# Mutating a minibinder against a Cryptosporidium transcription repressor

The target is the repressor of RNA polymerase III transcription from Cryptosporidium.

Target sequence: MRFLEHSGLNRLSVLLSNLDVGDRILNGRIELFTCSEKVVEECDLSERVDREVCVSPQWISNSPIGPVQRQDVRELLVNLISTMNQCFPDYEFSLIKPDNLFKEKSFSIVYNNINYHLSSIVERIYPSFLLELWENIRDAVEIKYTEIYSYRLMGNDELSPFLDDGSLFSFDYFFYDTKSQKILFFACTTKSKLNIGFTDNGLDSSEESIDDNEIGSE

Starting binder sequence: RRTTRGWRRVYDGQEYEVKRLYNADNQLVAAALLRREGDIIELVNFYADDDLAEFRAAADAILAAR

Predicted complex (target, then binder):
Amino acid sequence: MRFLEHSGLNRLSVLLSNLDVGDRILNGRIELFTCSEKVVEECDLSERVDREVCVSPQWISNSPIGPVQRQDVRELLVNLISTMNQCFPDYEFSLIKPDNLFKEKSFSIVYNNINYHLSSIVERIYPSFLLELWENIRDAVEIKYTEIYSYRLMGNDELSPFLDDGSLFSFDYFFYDTKSQKILFFACTTKSKLNIGFTDNGLDSSEESIDDNEIGSE
Amino acid sequence: RRTTRGWRRVYDGQEYEVKRLYNADNQLVAAALLRREGDIIELVNFYADDDLAEFRAAADAILAAR
């Protein structure tokens, strides 16, 4: 998979990165990838998935995204895991099993859930946020040809970038445009400010001063 | 690997926060300028690709006013 630059999604990602919204910190990311190119790490993952299907009854019996005996389901699994590995390189998702990945029933359910969680949080800062969000999502993927998946933990996991101490809510959606072979990944977490000292997460952001080096440009 | 960098500065009695998004080649691809007063937070503007010249001008004005 390869990251695709998208100026509108970049604007939304910088806004959502480590966003202090008063009583909590919001960390969101919205990124676009092409599935048309495979990297070496994806070849290794694909081989592992093929082996697990042969030797693991759990993989065969519990795969909410479909029967892992089918090659198209295994390719989907590799694409979803590879997206997460690129977004959260400090976490090891090679241990993800098919039972953590789900297909969402409809765009409307996902649309309403995203709007419900973000409207009261981000609209105070940017009233047009949801309008711009959906305009950019529709620009990046064709919703008509898009299947939506989500990652769900079966329990608390300190290795997960989606849940830790102080998390209030989270979501993680994969908008998979099967026609253009693109995945838009939208993940968002909120954490109480009482746990800010414990929120050094996999979203790579830092606070720093602007200095003369950035003005001078080399 | 993409990174976000930021700074905060008081200007004319208000706290400003600048956030910058850099791509894997360390090129600036997006920025946001927020203004804070207590618990009130508002987006002044955000910028990407074609608009980054406006961001640089806005950030320079805040830095020069220090």

Nothing here is measured in a lab: the structures and the effects of all mutations are computed predictions.

## The binder's middle strands and their neighbours

Does K19S damage the interface between this binder and the target?

Yes, predicted binding suffers greatly, so the starting design stays. Binder Lys19, on strand 2, hydrogen-bonds to the target backbone at Val14, Leu15 and Ser17 and rests against Val14. The mutant has no reliable bound pose. Serine is probably too short to reach the backbone oxygens that suit lysine's charged tip.

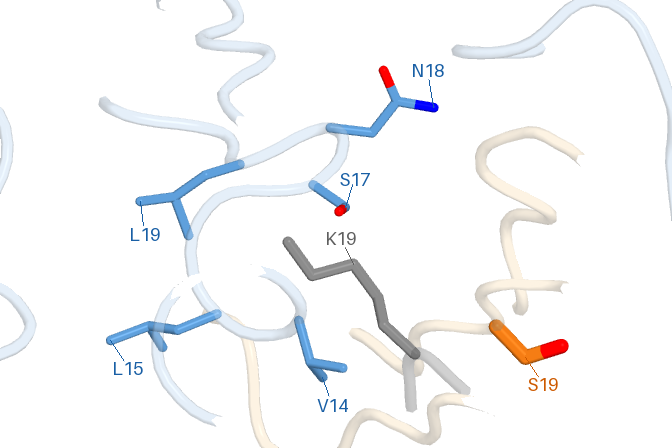
K19S beside target Val14, Leu15 and Ser17, with the old side chain gray, the new one orange and target residues blue. In every panel, a dashed line is a polar contact in that particular model; the discussion ignores those that don't recur across predictions.

Do T4I, L21Q, Y22L and I41L together reduce affinity for the target?

Yes, predicted affinity falls, and the mutant is set aside. Binder Ile4 still touches target Ser17 but lacks threonine's hydroxyl and loses the hydrogen bond. In a shifted pose, binder positions 21, 41 and 30 lose their packing against target Asn10, Val21 and Val14, respectively. Binder position 22 has no steady contact either way. No single mutation can be blamed.

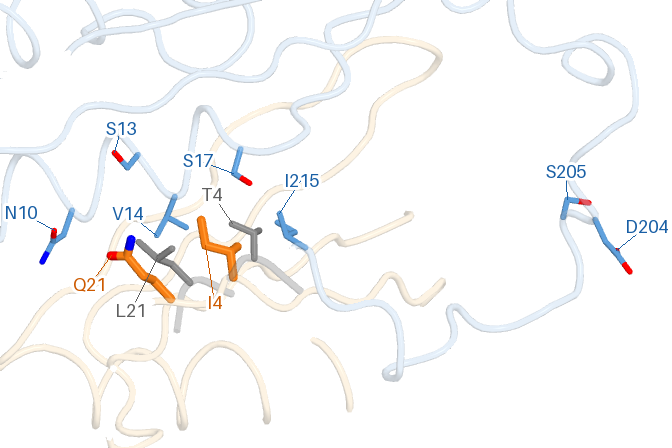
T4I and L21Q beside target Asn10, Val14 and Ser17.

Would you regret ordering a mutant with R2E, L21G, Y22I and A31L?

Probably: predicted binding is far worse, with no dependable pose. Binder Arg2 forms a salt bridge with target Glu31, which glutamate could repel, and glycine removes binder Leu21's packing against target Asn10 and Val14. Binder Tyr22 and Ala31 have little or no contact to lose, though their mutations may also contribute.

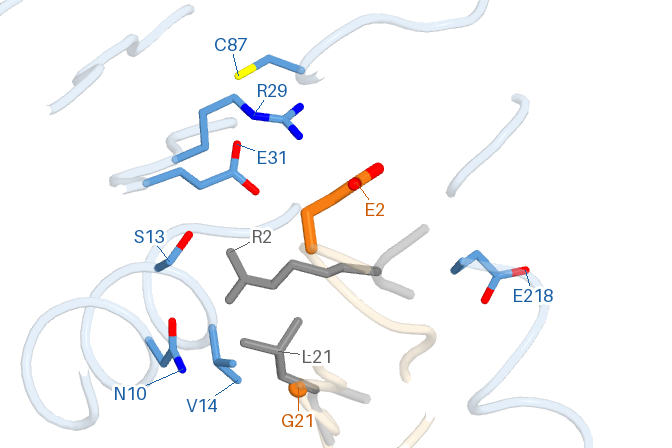
R2E and L21G beside target Asn10, Val14 and Glu31.

## Around the target's Asp20 and Val14

In which direction, if any, does R8Y move binding?

Sharply downward, according to the prediction. Binder Arg8, on strand 1, only grazes target Asp20, yet the tyrosine mutant cannot be placed with confidence. So light a contact does not explain the loss, although a positive charge near the aspartate may matter.

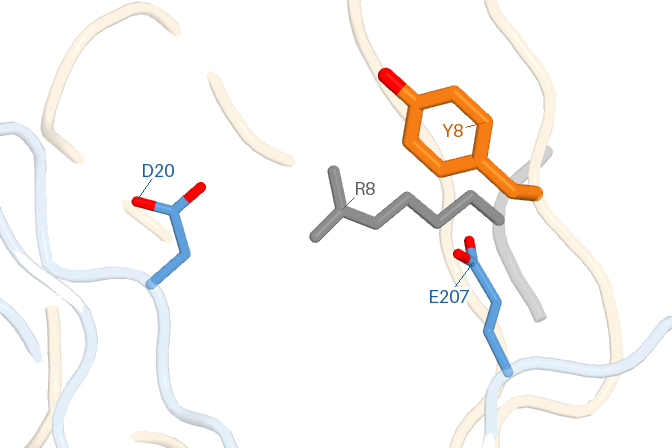
R8Y laid onto the earlier design's pose, with target Asp20 and Glu207.

How would you characterise the impact of R36K on the bound state?

The modelled bound state is strongly destabilised. Binder Arg36, on strand 3, hydrogen-bonds to the backbone of target Asp20, and lysine yields no convincing pose. Since the charge is kept, arginine's longer reach or broader hydrogen-bonding group is probably what counts.

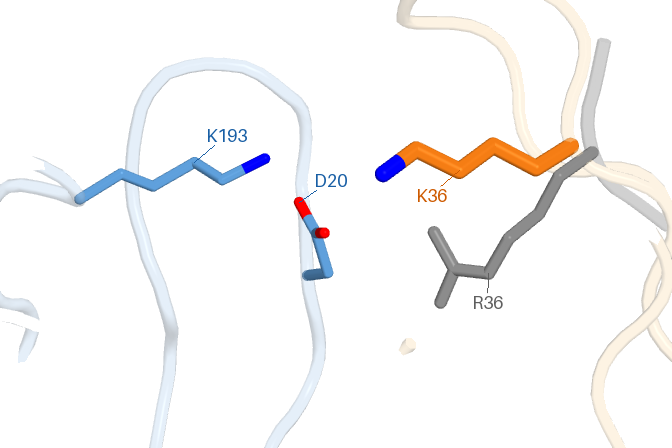
R36K laid onto the earlier design's pose, with target Asp20 and Lys193.

Can you tell whether R20S damages the interface?

It does not: predicted binding benefits, and this mutant becomes the best design so far. Binder position 20, on strand 2, only brushes target Val14 as either arginine or serine, so its contacts do not account for the gain.

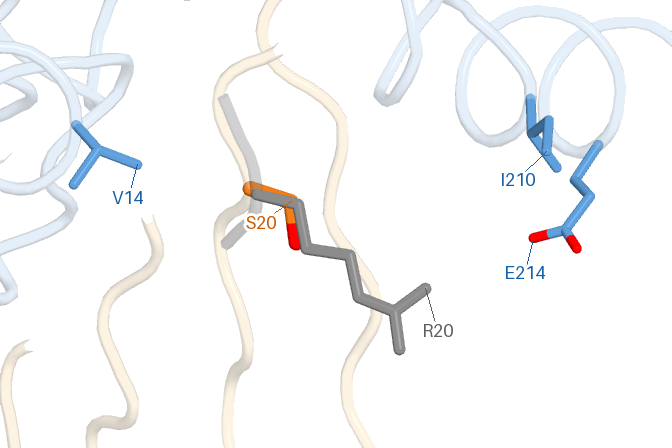
R20S with target Val14, Ile210 and Glu214.

## Across the binder's sheet

Does combining R5N, G6Q, A30Y and D49L reduce affinity?

Yes, computed affinity drops greatly, and the binder adopts a different pose. Binder Gln6 gains hydrogen bonds to target Asn18, and binder Tyr30 to target Glu5 and Asn10. However, binder position 49 loses its hydrogen bond to target Ser7, and position 5 its packing against target Ser206. Tyrosine may be too bulky for the place alanine fills against target Asn10 and Val14, but its effect is not isolated. New hydrogen bonds need not mean a better design.

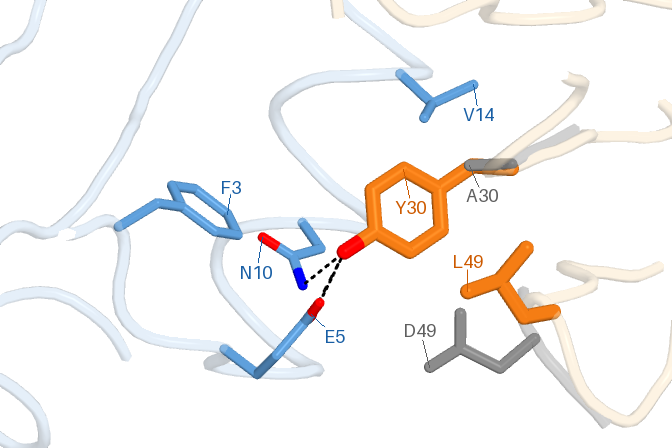
A30Y and D49L, with the old binder laid onto the new pose, beside target Glu5, Asn10 and Val14.

Is a mutant with G6N, R8Y, K19E and I41F an order you would regret?

Probably, as binding is expected to be far worse, and no reliable pose emerges. In the best design so far, binder Arg8 forms a salt bridge with target Asp20, which tyrosine cannot keep. Nor can glutamate donate binder Lys19's hydrogen bonds. Either loss could suffice, leaving unclear the effects at binder Gly6, which has no steady contact, and Ile41, which lies against target Val21 and Ile125.

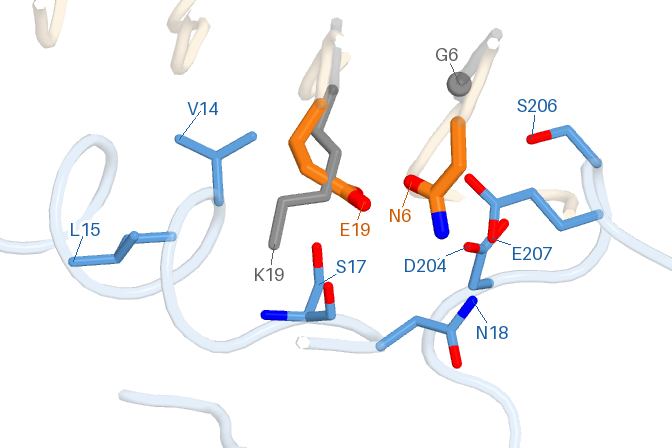
K19E and G6N laid onto the earlier design's pose, with target Val14, Leu15, Ser17 and Asn18.

Which way does binding move with W7R, A31G, I41M and E42F?

Upward: predicted binding improves, and all four mutations are carried forward. The pose shifts and strand 4 makes new contacts. Binder Phe42 packs against target Arg124, whereas glutamate only grazes target Ile125, and binder Ile40 also meets Arg124. Binder Met41 trades target Val21 and Ile125 for Asp20, while binder Lys19 loses its packing against target Leu15. Binder positions 7 and 31 still make little or no contact. An aromatic ring lying along arginine is a plausible benefit, but the credit belongs to the group.

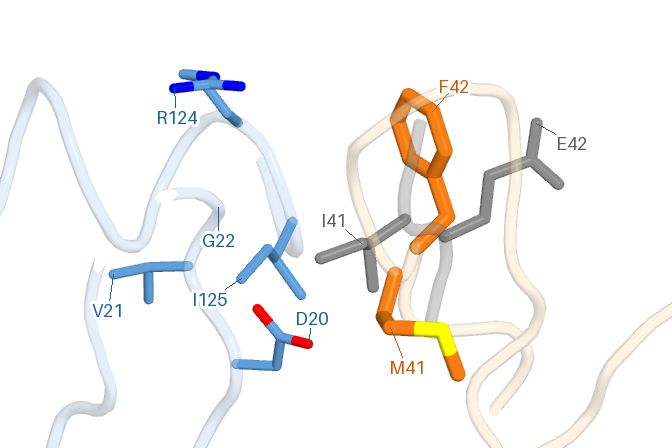
I41M and E42F with target Asp20, Val21, Arg124 and Ile125.

What do G6E, K19L, G31Q and A48D do to the bound state?

They are predicted to destabilise it severely, leaving no trustworthy pose. Leucine cannot make binder Lys19's hydrogen bonds to the backbone of target Leu15 and Ser17, and aspartate may crowd binder Ala48's place against target Ser7 and Arg11. Binder Gly6 and Gly31 hardly touch the target, but adding side chains there could also interfere.

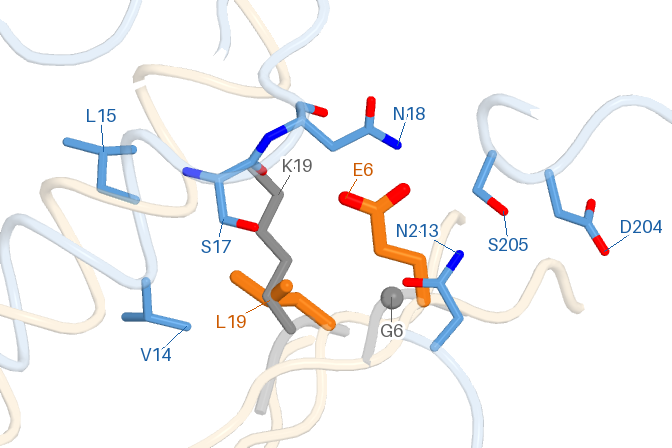
K19L and G6E laid onto the earlier design's pose, with target Val14, Leu15, Ser17 and Asn213.

Does R7W damage the interface?

No, binding likely benefits in the prediction, and this return to tryptophan gives the best design so far. Neither residue at this strand 1 position touches the target steadily, so the effect seems indirect, perhaps through a steadier sheet. As the pose shifts, binder Lys19 regains its hydrogen bond to the backbone of target Val14, and binder Leu43 gains packing against target Leu15.

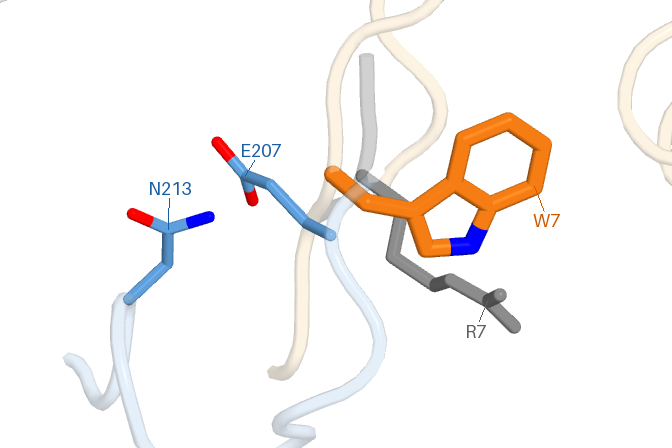
R7W with target Glu207 and Asn213.

## Along the target helix from Ser7 to Leu15

Do L21F, N26D, M41T and F46L together lower affinity?

Yes, predicted affinity is far lower, with no credible pose. Binder Phe46 lies against target Arg11, Leu15, Tyr126 and Glu132, a space leucine may fill poorly. The mutations also alter binder Leu21, against target Asn10 and Val14, and binder Met41, against target Asp20, so the cause is uncertain. Binder Asn26 sits in a loop without steady target contact.

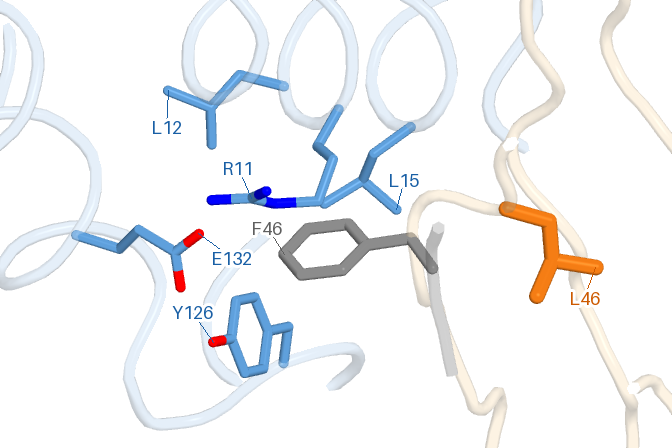
F46L laid onto the earlier design's pose, with target Arg11, Leu15, Tyr126 and Glu132.

Would you regret ordering A48D on its own?

Probably: computed binding is much worse. Binder Ala48, in a loop, nestles against target Ser7 and Arg11, and the mutant has no secure pose. Aspartate might look like a partner for the arginine, but the site seems to suit a small, uncharged side chain better.

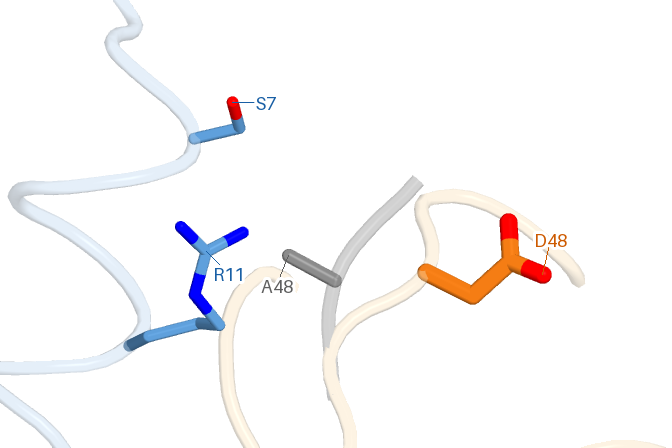
A48D laid onto the earlier design's pose, with target Ser7 and Arg11.

In which direction does K19V take binding?

Steeply downward in the prediction, and no clear pose remains. Valine might suit the hydrophobic target Val14 and Leu15, which binder Lys19 lies against, but its side chain cannot hydrogen-bond to their backbone or that of Ser17. Taken with K19S, this suggests a need for both length and a charged donor.

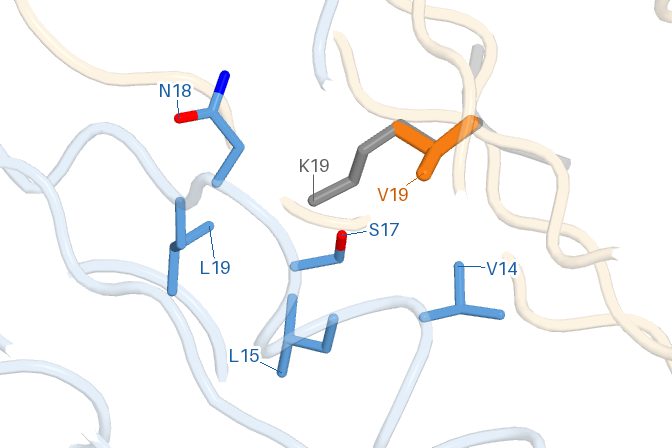
K19V with target Val14, Leu15 and Ser17.

## The binder's N-terminal end and the adjoining sheet

How does T4L affect the bound state?

The predicted complex is greatly destabilised. Binder Thr4 now packs against target Ser17 without a hydrogen bond, and leucine gives no reliable pose. That contact alone explains little. Leucine may be too large here, or may support the strand less well than beta-branched threonine.

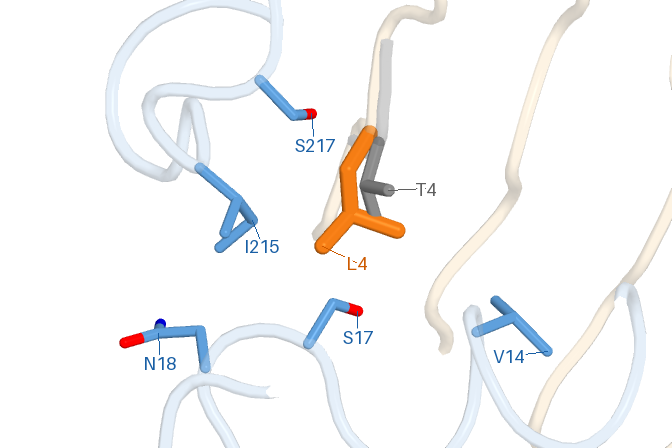
T4L laid onto the earlier design's pose, with target Val14, Ser17 and Asn18.

Would R2L damage the interface?

Yes, binding is expected to suffer badly, and the mutant cannot be placed reliably. From its loop, binder Arg2 lies against target Phe3, hydrogen-bonds to Asn10 and forms a salt bridge with Glu31. Leucine could offer only packing, which suggests that the polar contacts matter.

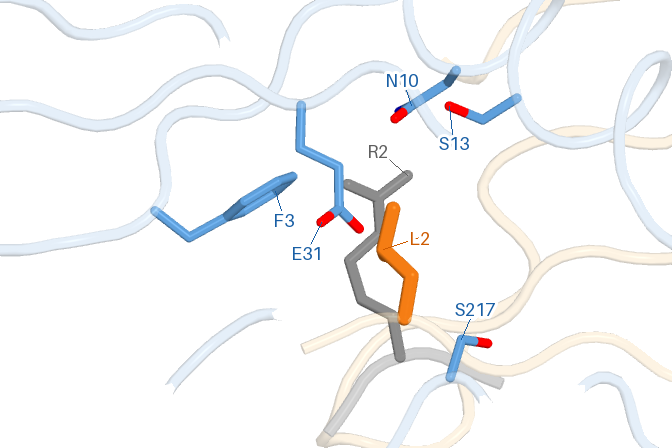
R2L laid onto the earlier design's pose, with target Phe3, Asn10 and Glu31.

Do T3W, R5K, A32L and F46L reduce affinity?

Yes, modelled affinity falls a long way. The pose shifts, and binder Trp3 and Leu32, at positions with only faint contact before, meet target Met154 and Leu153, respectively. Binder position 46 leaves its site by target Arg11 and Tyr126, and position 5 loses target Ile210. Binder Arg8 also loses its salt bridge to target Asp20, and binder Lys19 its hold on target Val14. The new hydrophobic contacts apparently cannot compensate.

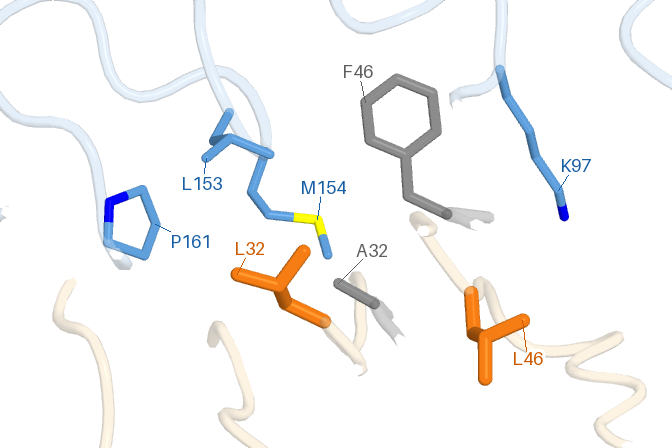
F46L and A32L, with the old binder laid onto the new pose, beside target Leu153 and Met154.

Is K19N a mutation you would regret ordering?

Probably: predicted binding is far worse, without a dependable pose. Asparagine can donate hydrogen bonds, but it is neutral and likely too short to replace binder Lys19 at the backbone of target Val14, Leu15 and Ser17.

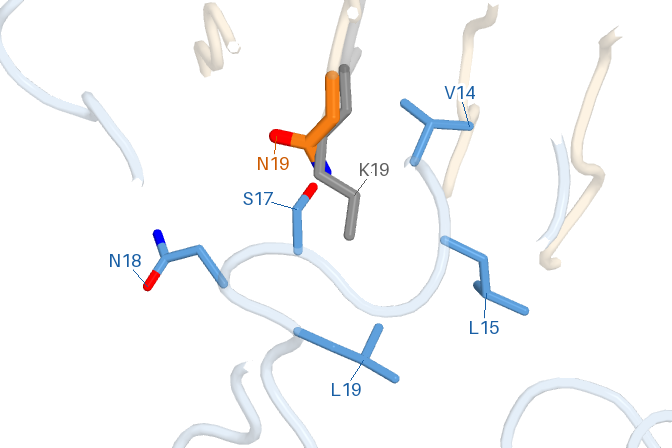
K19N laid onto the earlier design's pose, with target Val14, Leu15 and Ser17.

## The whole interface

The best design overall carries R20S, A31G, I41M and E42F, with Trp7 as in the starting binder. Its interface is confidently modelled, and its predicted binding is far better than at the start.

Final binder sequence: RRTTRGWRRVYDGQEYEVKSLYNADNQLVAGALLRREGDIMFLVNFYADDDLAEFRAAADAILAAR

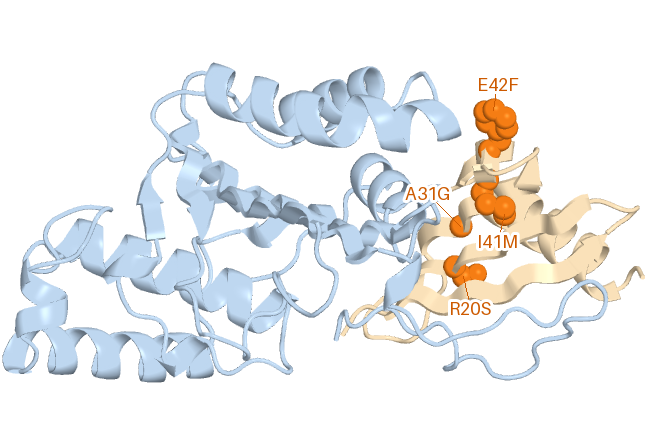
The final complex, with the target pale blue, the binder pale orange and side chains that differ from the start as orange spheres.

The predictions favor long, positively charged side chains at particular binder positions: Lys19 at the target backbone of Val14, Leu15 and Ser17, Arg2 at target Asn10 and Glu31, and Arg8 and Arg36 at target Asp20. They also favor compact binder residues in two places, Thr4 against target Ser17 and Ala48 against target Ser7 and Arg11.

Hydrophobic packing completes the modelled interface. Binder Leu21 and Ala30 cover target Asn10 and Val14. On strand 4, binder Met41 meets target Asp20, binder Phe42 now rests on target Ile125, binder Leu43 pairs backbone to backbone with that isoleucine, and binder Phe46 sits among target Arg11, Leu15, Tyr126 and Glu132. None of these binder residues is mutated alone, so their individual roles are less certain.

The predictions argue against shortening or neutralising binder Lys19, treating lysine as a substitute for Arg36, placing leucine at binder position 2 or 4, tyrosine at 8 or aspartate at 48, and accepting new contacts at the cost of these anchors.